User: Charged side chains give up water reluctantly, and this mostly helical site mixes arginines and glutamates with a few hydrophobic residues. How does an antibody Fv match such a surface? The target is a LysR family transcriptional regulator from Pseudomonadota.

Target sequence: MTLTELRYIVAVAQERHFGRAARRCFVSQPTLSIAIKKLEEELAVSLFDRSSNDIITTEAGERIVAQARKVLKEAELIRHLANEEQNELEGAFKLGLILRLRHTCCRN

Starting Fv: VH: QVQLVQSGAEVKKPGASVKVSCKASGYDDDIPDLHWVRQAPGQRPEWMGWIDLTLFKDKYSQKFQDRVNLTRDTSASTVFMELINLRFEDTAIYYCIRDKDDFPWGQGTLVTVSS VL: EIVLTQSPLSLPVTLGQPASISCRSSQDLVDDDGDIYLNWFQQRPGQSPRRLIYKASERASGVPDRFSGSGSGTDFTLRISRVEAEDIGVYYCMQDLSYPLTFGQGTRLEIK

Predicted starting complex, target first:
Amino acid sequence: MTLTELRYIVAVAQERHFGRAARRCFVSQPTLSIAIKKLEEELAVSLFDRSSNDIITTEAGERIVAQARKVLKEAELIRHLANEEQNELEGAFKLGLILRLRHTCCRN
Amino acid sequence: QVQLVQSGAEVKKPGASVKVSCKASGYDDDIPDLHWVRQAPGQRPEWMGWIDLTLFKDKYSQKFQDRVNLTRDTSASTVFMELINLRFEDTAIYYCIRDKDDFPWGQGTLVTVSS
Amino acid sequence: EIVLTQSPLSLPVTLGQPASISCRSSQDLVDDDGDIYLNWFQQRPGQSPRRLIYKASERASGVPDRFSGSGSGTDFTLRISRVEAEDIGVYYCMQDLSYPLTFGQGTRLEIK
């Protein structure tokens, strides 16, 4: 199970259409469909009912998609914390360079 | 009704950077998903990238990926496009766009790069 | 990336006359479900573009019925049945089948 697969099922649940979801995820529709089928097999549940033109999220699918949104949000928090650490380190480094006059950060 | 309101025109020197804001209103949800496009004078629009605040995913055009950064302020429903190391050919109108609700475009932000 | 080629690039017309703009794609714009990912935009002088047509032939909300789109595969046409003064501007086709999103060169519509 990957964050990419979780993005795919969230996108399908929102778009209710595999093609639009694939476009939103920057992949081909077959790539997205195969990945979702593999995830459904891994979880041993059907997330989507594919019996009509409109895709319907199953009852189990609704709960799993809701959890997937939470996982994606927590994963984004990790990236956010890393960026905050990077910005603090860069600020201190730039100030140190100015005080020691060895490297200039002046770029146009 | 969805509205996209962008920050005002900017004049910059070569080598500088610019940060354009786009605020979405009329949404019941907290976070928009937005594309960024620019249009140089007399030219066709050119796609720069996209940010999705639900999937927490972004995508950049290969042409711009080294110079453009898309960020967000979720508390204000605002997305930012930053373009660094500006050149004269970056003079253009920059638009934010949503690809839903009849594909609304922001009003555009003119960025002029001159010495 | 998908290349869109418009013709003509300049289109002078007489008020009340029909106008027709062509767009040719470097590849099919149809997904596995049969949806066509071609759009037409109008950009009036000094304004942001406005979508006129999506899915090659569907009028966007609020677009007058004198605008129509047709085509399939790689060849698409925007038609204006009776050109009015407010129709002056530049018209772009755009594909959203794959990224990057790409636009045609534009067709400048002018009144003779």

Expert: The starting Fv has no reliable pose, so its contacts are unknown. All structures and binding effects here are computed, not measured. Numbering runs sequentially along each chain, residues without VH or VL belong to the target, and each design is compared with the parent sequence, the best so far.

User: Would you expect VL Tyr99→Ile, in CDR-L3, to help engagement?

Expert: No, predicted engagement seems unaffected. The isoleucine rests against Phe26, apparently to little benefit.

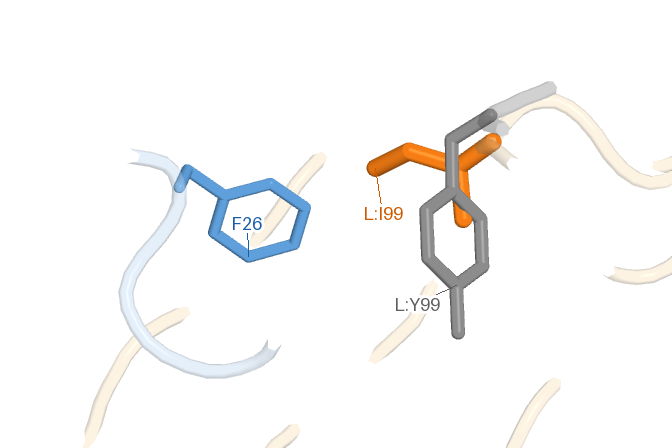
VL Tyr99→Ile near Phe26, with the old side chain gray, the new one orange and target residues blue. Only one of the repeated predictions is pictured each time, with dashes for its possible hydrogen bonds; the discussion ignores those that don't recur across predictions.

User: Does VL Leu97→Tyr, in the same loop, improve complementarity?

Expert: No, modelled binding is about unchanged, and the pose remains uncertain.

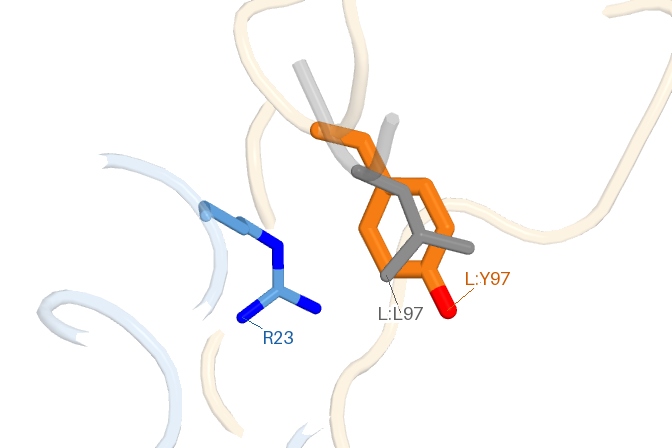
VL Leu97→Tyr, shown with Arg23.

User: Is VL Asp33→Ser, in CDR-L1, predicted to be the better binder?

Expert: No, it is predicted comparable. The serine only grazes His17.

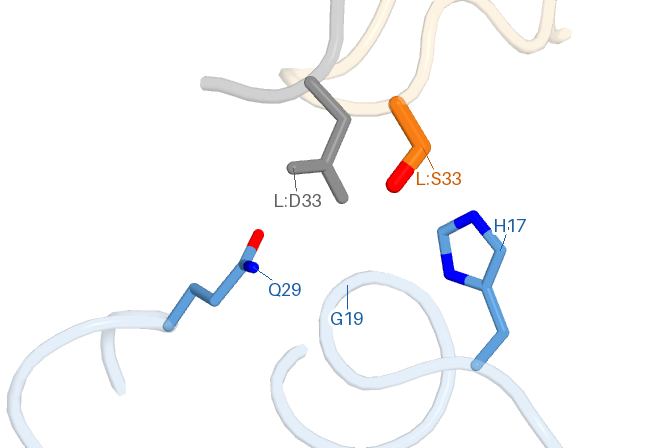
VL Asp33→Ser, shown with His17, Gly19 and Gln29.

User: Would ordering VL Leu97→Ile give me a better binder?

Expert: No, an equivalent one is expected. Isoleucine just brushes Arg23, and neither replacement here displaces the starting sequence.

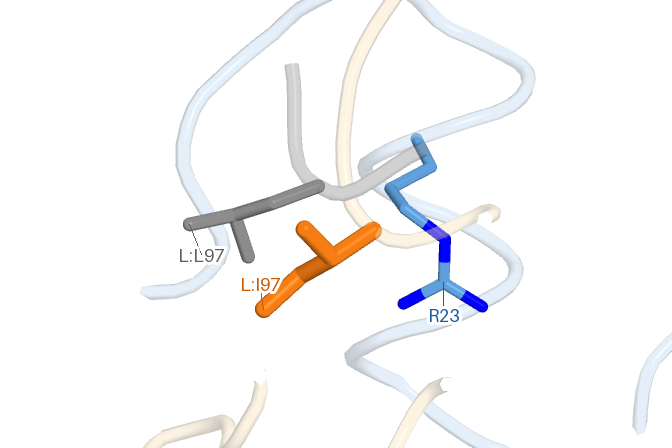
VL Leu97→Ile, shown with Arg23.

User: Does VH Leu55→Tyr, in CDR-H2, make the Fv stick better?

Expert: No, predicted binding worsens. With neither version reliably placed, no contact explains why.

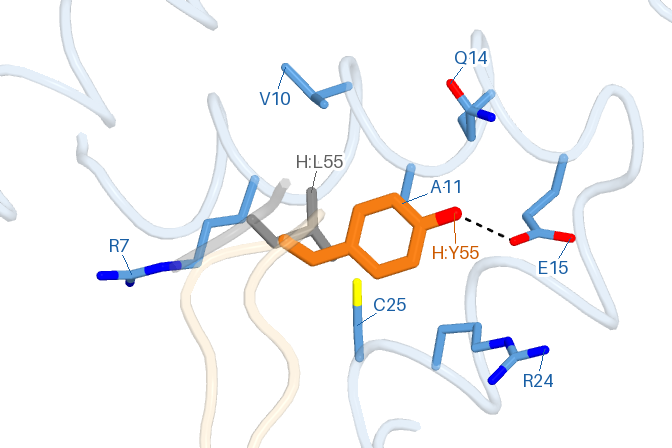
VH Leu55→Tyr, shown with Arg7, Val10, Ala11, Gln14, Glu15, Arg24 and Cys25.

User: Would you expect VL Tyr99→Asp to help engagement?

Expert: Yes, it is predicted to help. The aspartate forms a salt bridge with Arg24, suggesting that negative charge offers something tyrosine and isoleucine cannot. This becomes the parent sequence.

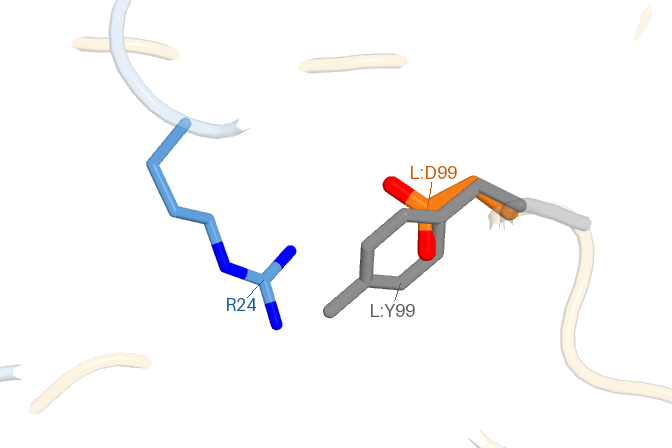
VL Tyr99→Asp near Arg24, with the old binder laid onto the new pose.

User: VH Lys57 in CDR-H2 lies against Phe26, and VL Asp35 in CDR-L1 hardly reaches His17. Does VH Lys57→Leu + VL Asp35→Arg improve complementarity?

Expert: Yes, modelled binding improves greatly, and both mutations carry forward. The leucine packs against Arg7, Cys25 and Phe26, a patch that plausibly suits an uncharged side chain. The new arginine sits near the like-charged Arg20, while VH Asp99 gains a salt bridge to Arg20. This design alone cannot divide the credit.

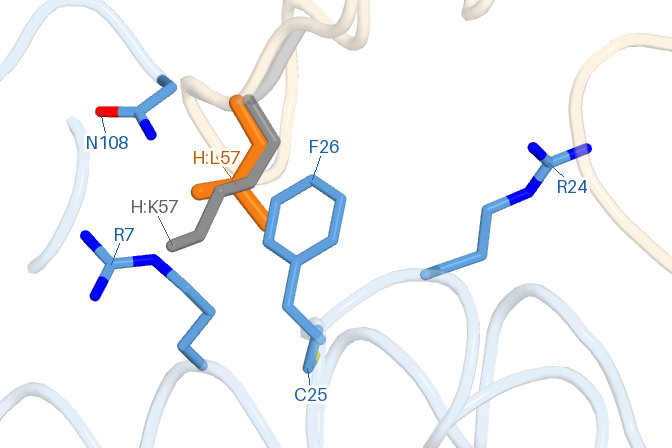
VH Lys57→Leu, shown with Arg7, Arg24, Cys25, Phe26 and Asn108.

User: With VH Leu57 on that patch, is VH Leu57→Ile predicted to be the better binder?

Expert: No, it is predicted far worse. The pose shifts, and isoleucine leaves the patch and only skims Arg24, although VL Asp96 gains a backbone hydrogen bond to Arg20. The isomers are similarly hydrophobic, so branching next to the backbone probably spoils the fit.

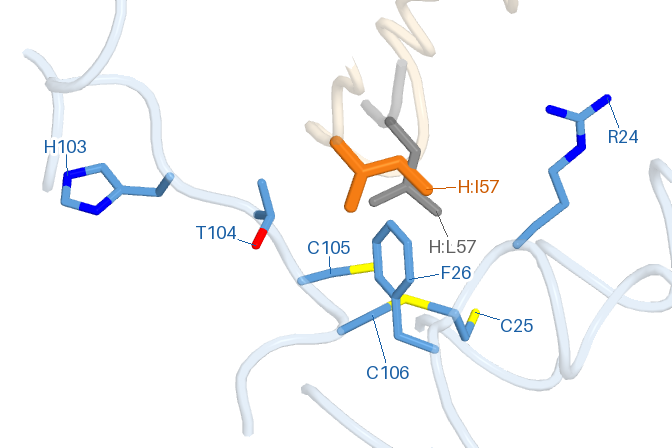
VH Leu57→Ile, shown with Arg24, Cys25, Phe26 and residues His103 through Cys106.

User: VH Thr54, also in CDR-H2, contacts Arg69. Would ordering VH Thr54→Ile give me a better binder?

Expert: Yes, a better one is expected, and it becomes the parent sequence. Isoleucine still contacts Arg69, perhaps covering its aliphatic stem more fully. VH Asp52 gains a salt bridge to Arg24 while nearing the like-charged Glu15, and VH Leu55 loses its packing against Arg7, so the benefit may be partly indirect.

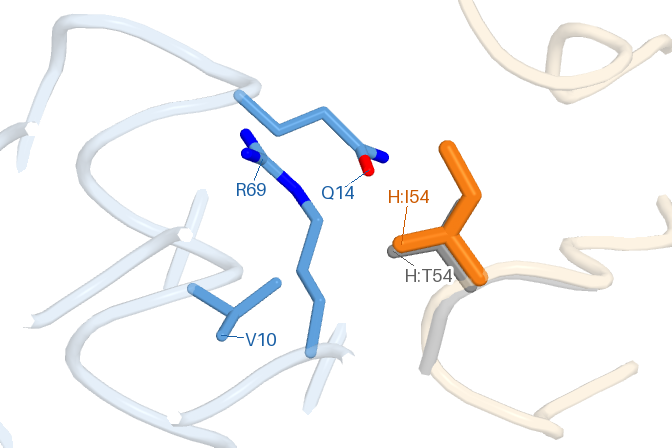
VH Thr54→Ile, shown with Val10, Gln14 and Arg69.

User: VH Asp33 in CDR-H1 forms a salt bridge with Arg24 but sits near Glu15. Does VH Asp33→Tyr make the Fv stick better?

Expert: No, predicted binding is much worse. Tyrosine packs against Arg24 and hydrogen-bonds to it, but the pose moves. VH Asp52 loses its hydrogen bond to Gln14, and VH Lys100 its salt bridge to Glu15. A bulky neutral ring seems to disrupt this charged network.

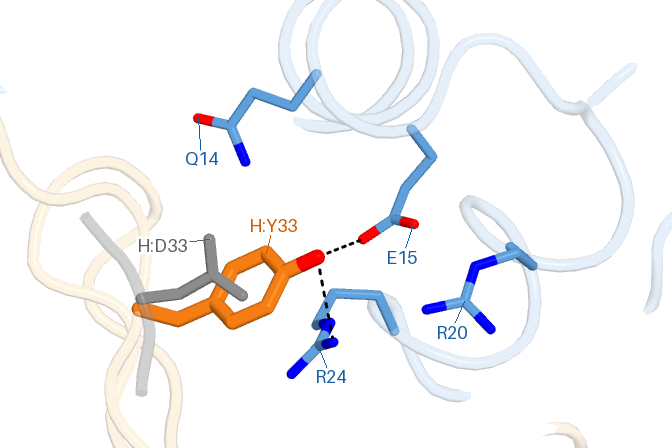
VH Asp33→Tyr, shown with Gln14, Glu15, Arg20 and Arg24.

User: VL Arg35 lies against His17, close to the positive Arg20. Would you expect the reversion VL Arg35→Asp to help engagement?

Expert: No, it is predicted to hinder it. Aspartate hydrogen-bonds to His17, but the pose shifts, separating VH Trp50 from Phe26 and breaking the salt bridge between VH Asp52 and Arg24. Arginine's packing may be worth more than its repulsion costs.

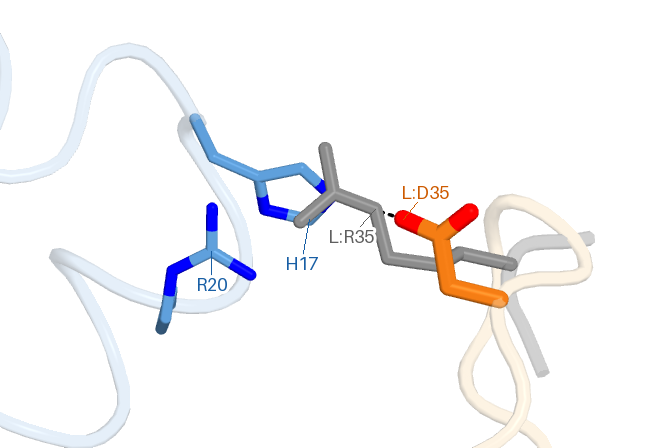
VL Arg35→Asp, shown with His17 and Arg20.

User: Does VL Arg35→Ala, at that same contact with His17, improve complementarity?

Expert: No, modelled binding worsens. Alanine makes no lasting contact. Since both an acidic and a neutral short side chain fall behind, arginine's reach to His17 probably matters, and it stays.

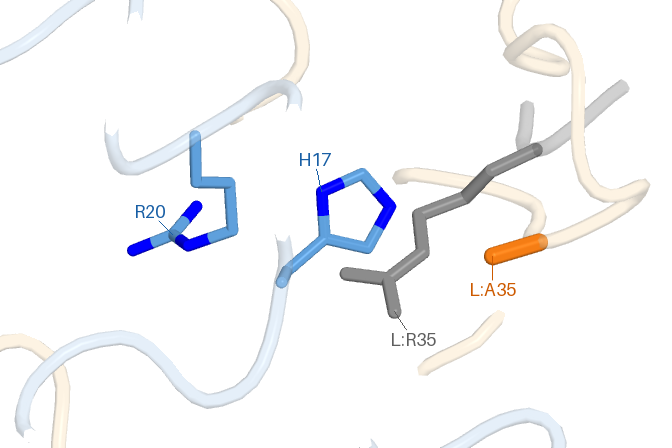
VL Arg35→Ala, shown with His17 and Arg20.

User: VH Asp29 in CDR-H1 has no stable contact, while VH Phe56 in CDR-H2 rests on Leu72, Lys73 and Glu76. Is VH Asp29→Pro + VH Phe56→Tyr predicted to be the better binder?

Expert: No, it is predicted far worse. Proline stays off the target and tyrosine keeps the same partners, yet VH Lys100 loses its salt bridge to Glu15. Proline might distort its loop, or the added hydroxyl might fit poorly, but neither mutation is isolated.

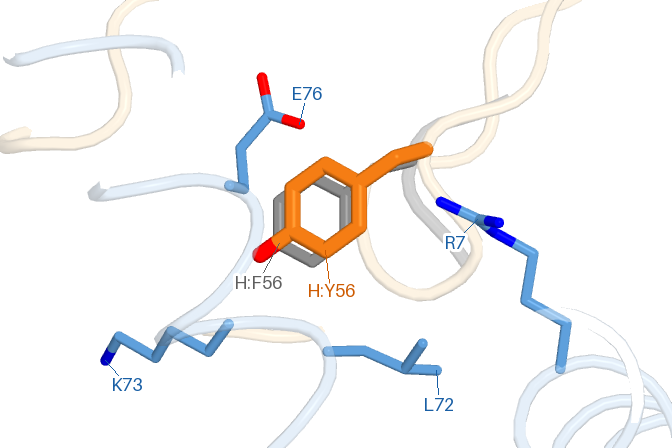
VH Phe56→Tyr, shown with Arg7, Leu72, Lys73 and Glu76.

User: VH Asp99 in CDR-H3 forms salt bridges with Arg20 and Arg24, near Glu15. Would ordering VH Asp99→Glu give me a better binder?

Expert: No, an equivalent one is expected, so aspartate stays. Glutamate keeps the salt bridges in a shifted pose and avoids Glu15. Charge seems to matter more than length here.

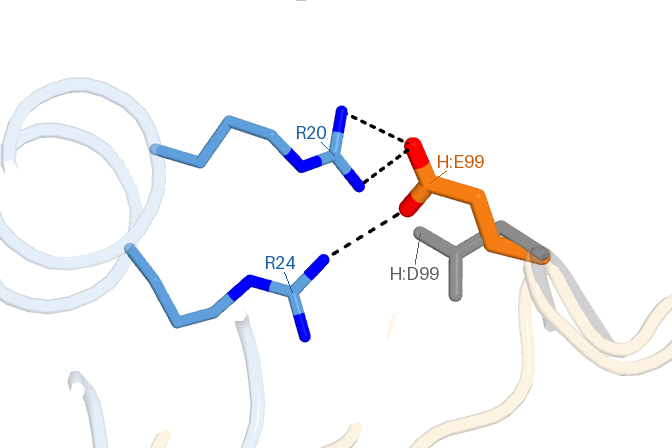
VH Asp99→Glu near Arg20 and Arg24, with the old binder laid onto the new pose.

User: VH Lys100 in CDR-H3 packs against Gln14 and Glu15, forming a salt bridge with the latter, but lies near Arg20 and Arg24. VL Asp31 in CDR-L1 grazes His17. Does VH Lys100→Leu + VL Asp31→Thr make the Fv stick better?

Expert: No, predicted binding worsens. Leucine has no persistent contact, and threonine still only grazes His17. The pose shifts and VH Asp99 loses its salt bridge to Arg20, while VH Tyr60 and VH Asn69 pick up contacts with Arg102 and Leu99, respectively. Losing the lysine is a plausible cause, though the threonine may contribute.

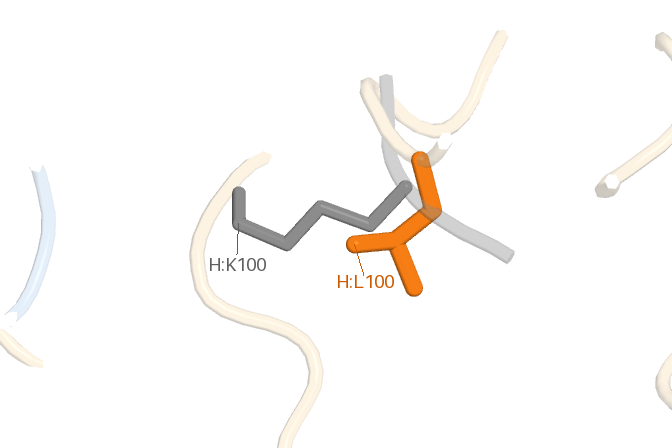
VH Lys100→Leu, with the old binder laid onto the new pose and no target residue close enough to draw.

User: Which design comes out best overall?

Expert: The one carrying VH Thr54→Ile + VH Lys57→Leu + VL Asp35→Arg + VL Tyr99→Asp. It is predicted to bind far better than the start, with a confidently modelled interface.

Final Fv: VH: QVQLVQSGAEVKKPGASVKVSCKASGYDDDIPDLHWVRQAPGQRPEWMGWIDLILFLDKYSQKFQDRVNLTRDTSASTVFMELINLRFEDTAIYYCIRDKDDFPWGQGTLVTVSS VL: EIVLTQSPLSLPVTLGQPASISCRSSQDLVDDDGRIYLNWFQQRPGQSPRRLIYKASERASGVPDRFSGSGSGTDFTLRISRVEAEDIGVYYCMQDLSDPLTFGQGTRLEIK

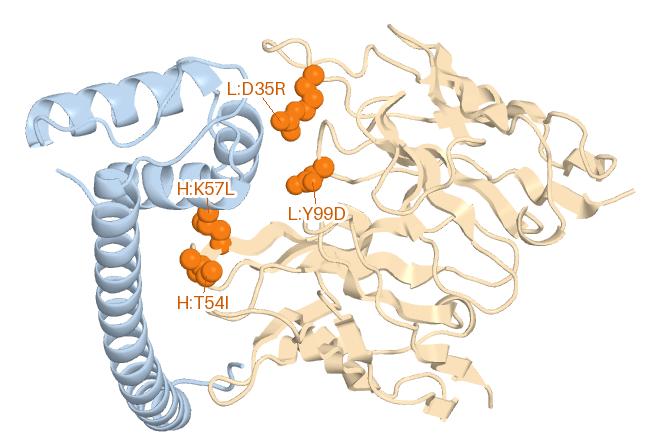
The final complex, with the target pale blue, the binder pale orange and side chains that differ from the start as orange spheres.

User: What does this target want from a binder?

Expert: The predictions favor acidic side chains facing its arginine cluster. VH Asp33 and VH Asp52 pair with Arg24, aspartate or glutamate at VH 99 with Arg20 and Arg24, and VL Asp96 with Arg20. VL Asp99 pairs with Arg23 in the final pose. Long basic residues have a place too, with VH Lys100 at Glu15 and VL Arg35 against His17.

Beside these charges, they favor a hydrophobic CDR-H2: VH Trp50 and VH Leu57 at Phe26, VH Ile54 at Arg69, VH Leu55 at Val10 and Ala11, and VH Phe56 at Leu72.

They disfavor isoleucine at VH 57, tyrosine at VH 33, short side chains at VL 35 and, on evidence from an uncertain pose, tyrosine at VH 55. VH Asp29→Pro + VH Phe56→Tyr and VH Lys100→Leu + VL Asp31→Thr are disfavored as pairs. Removing a nearby like charge brings no predicted gain by itself when it also sacrifices packing or a salt bridge.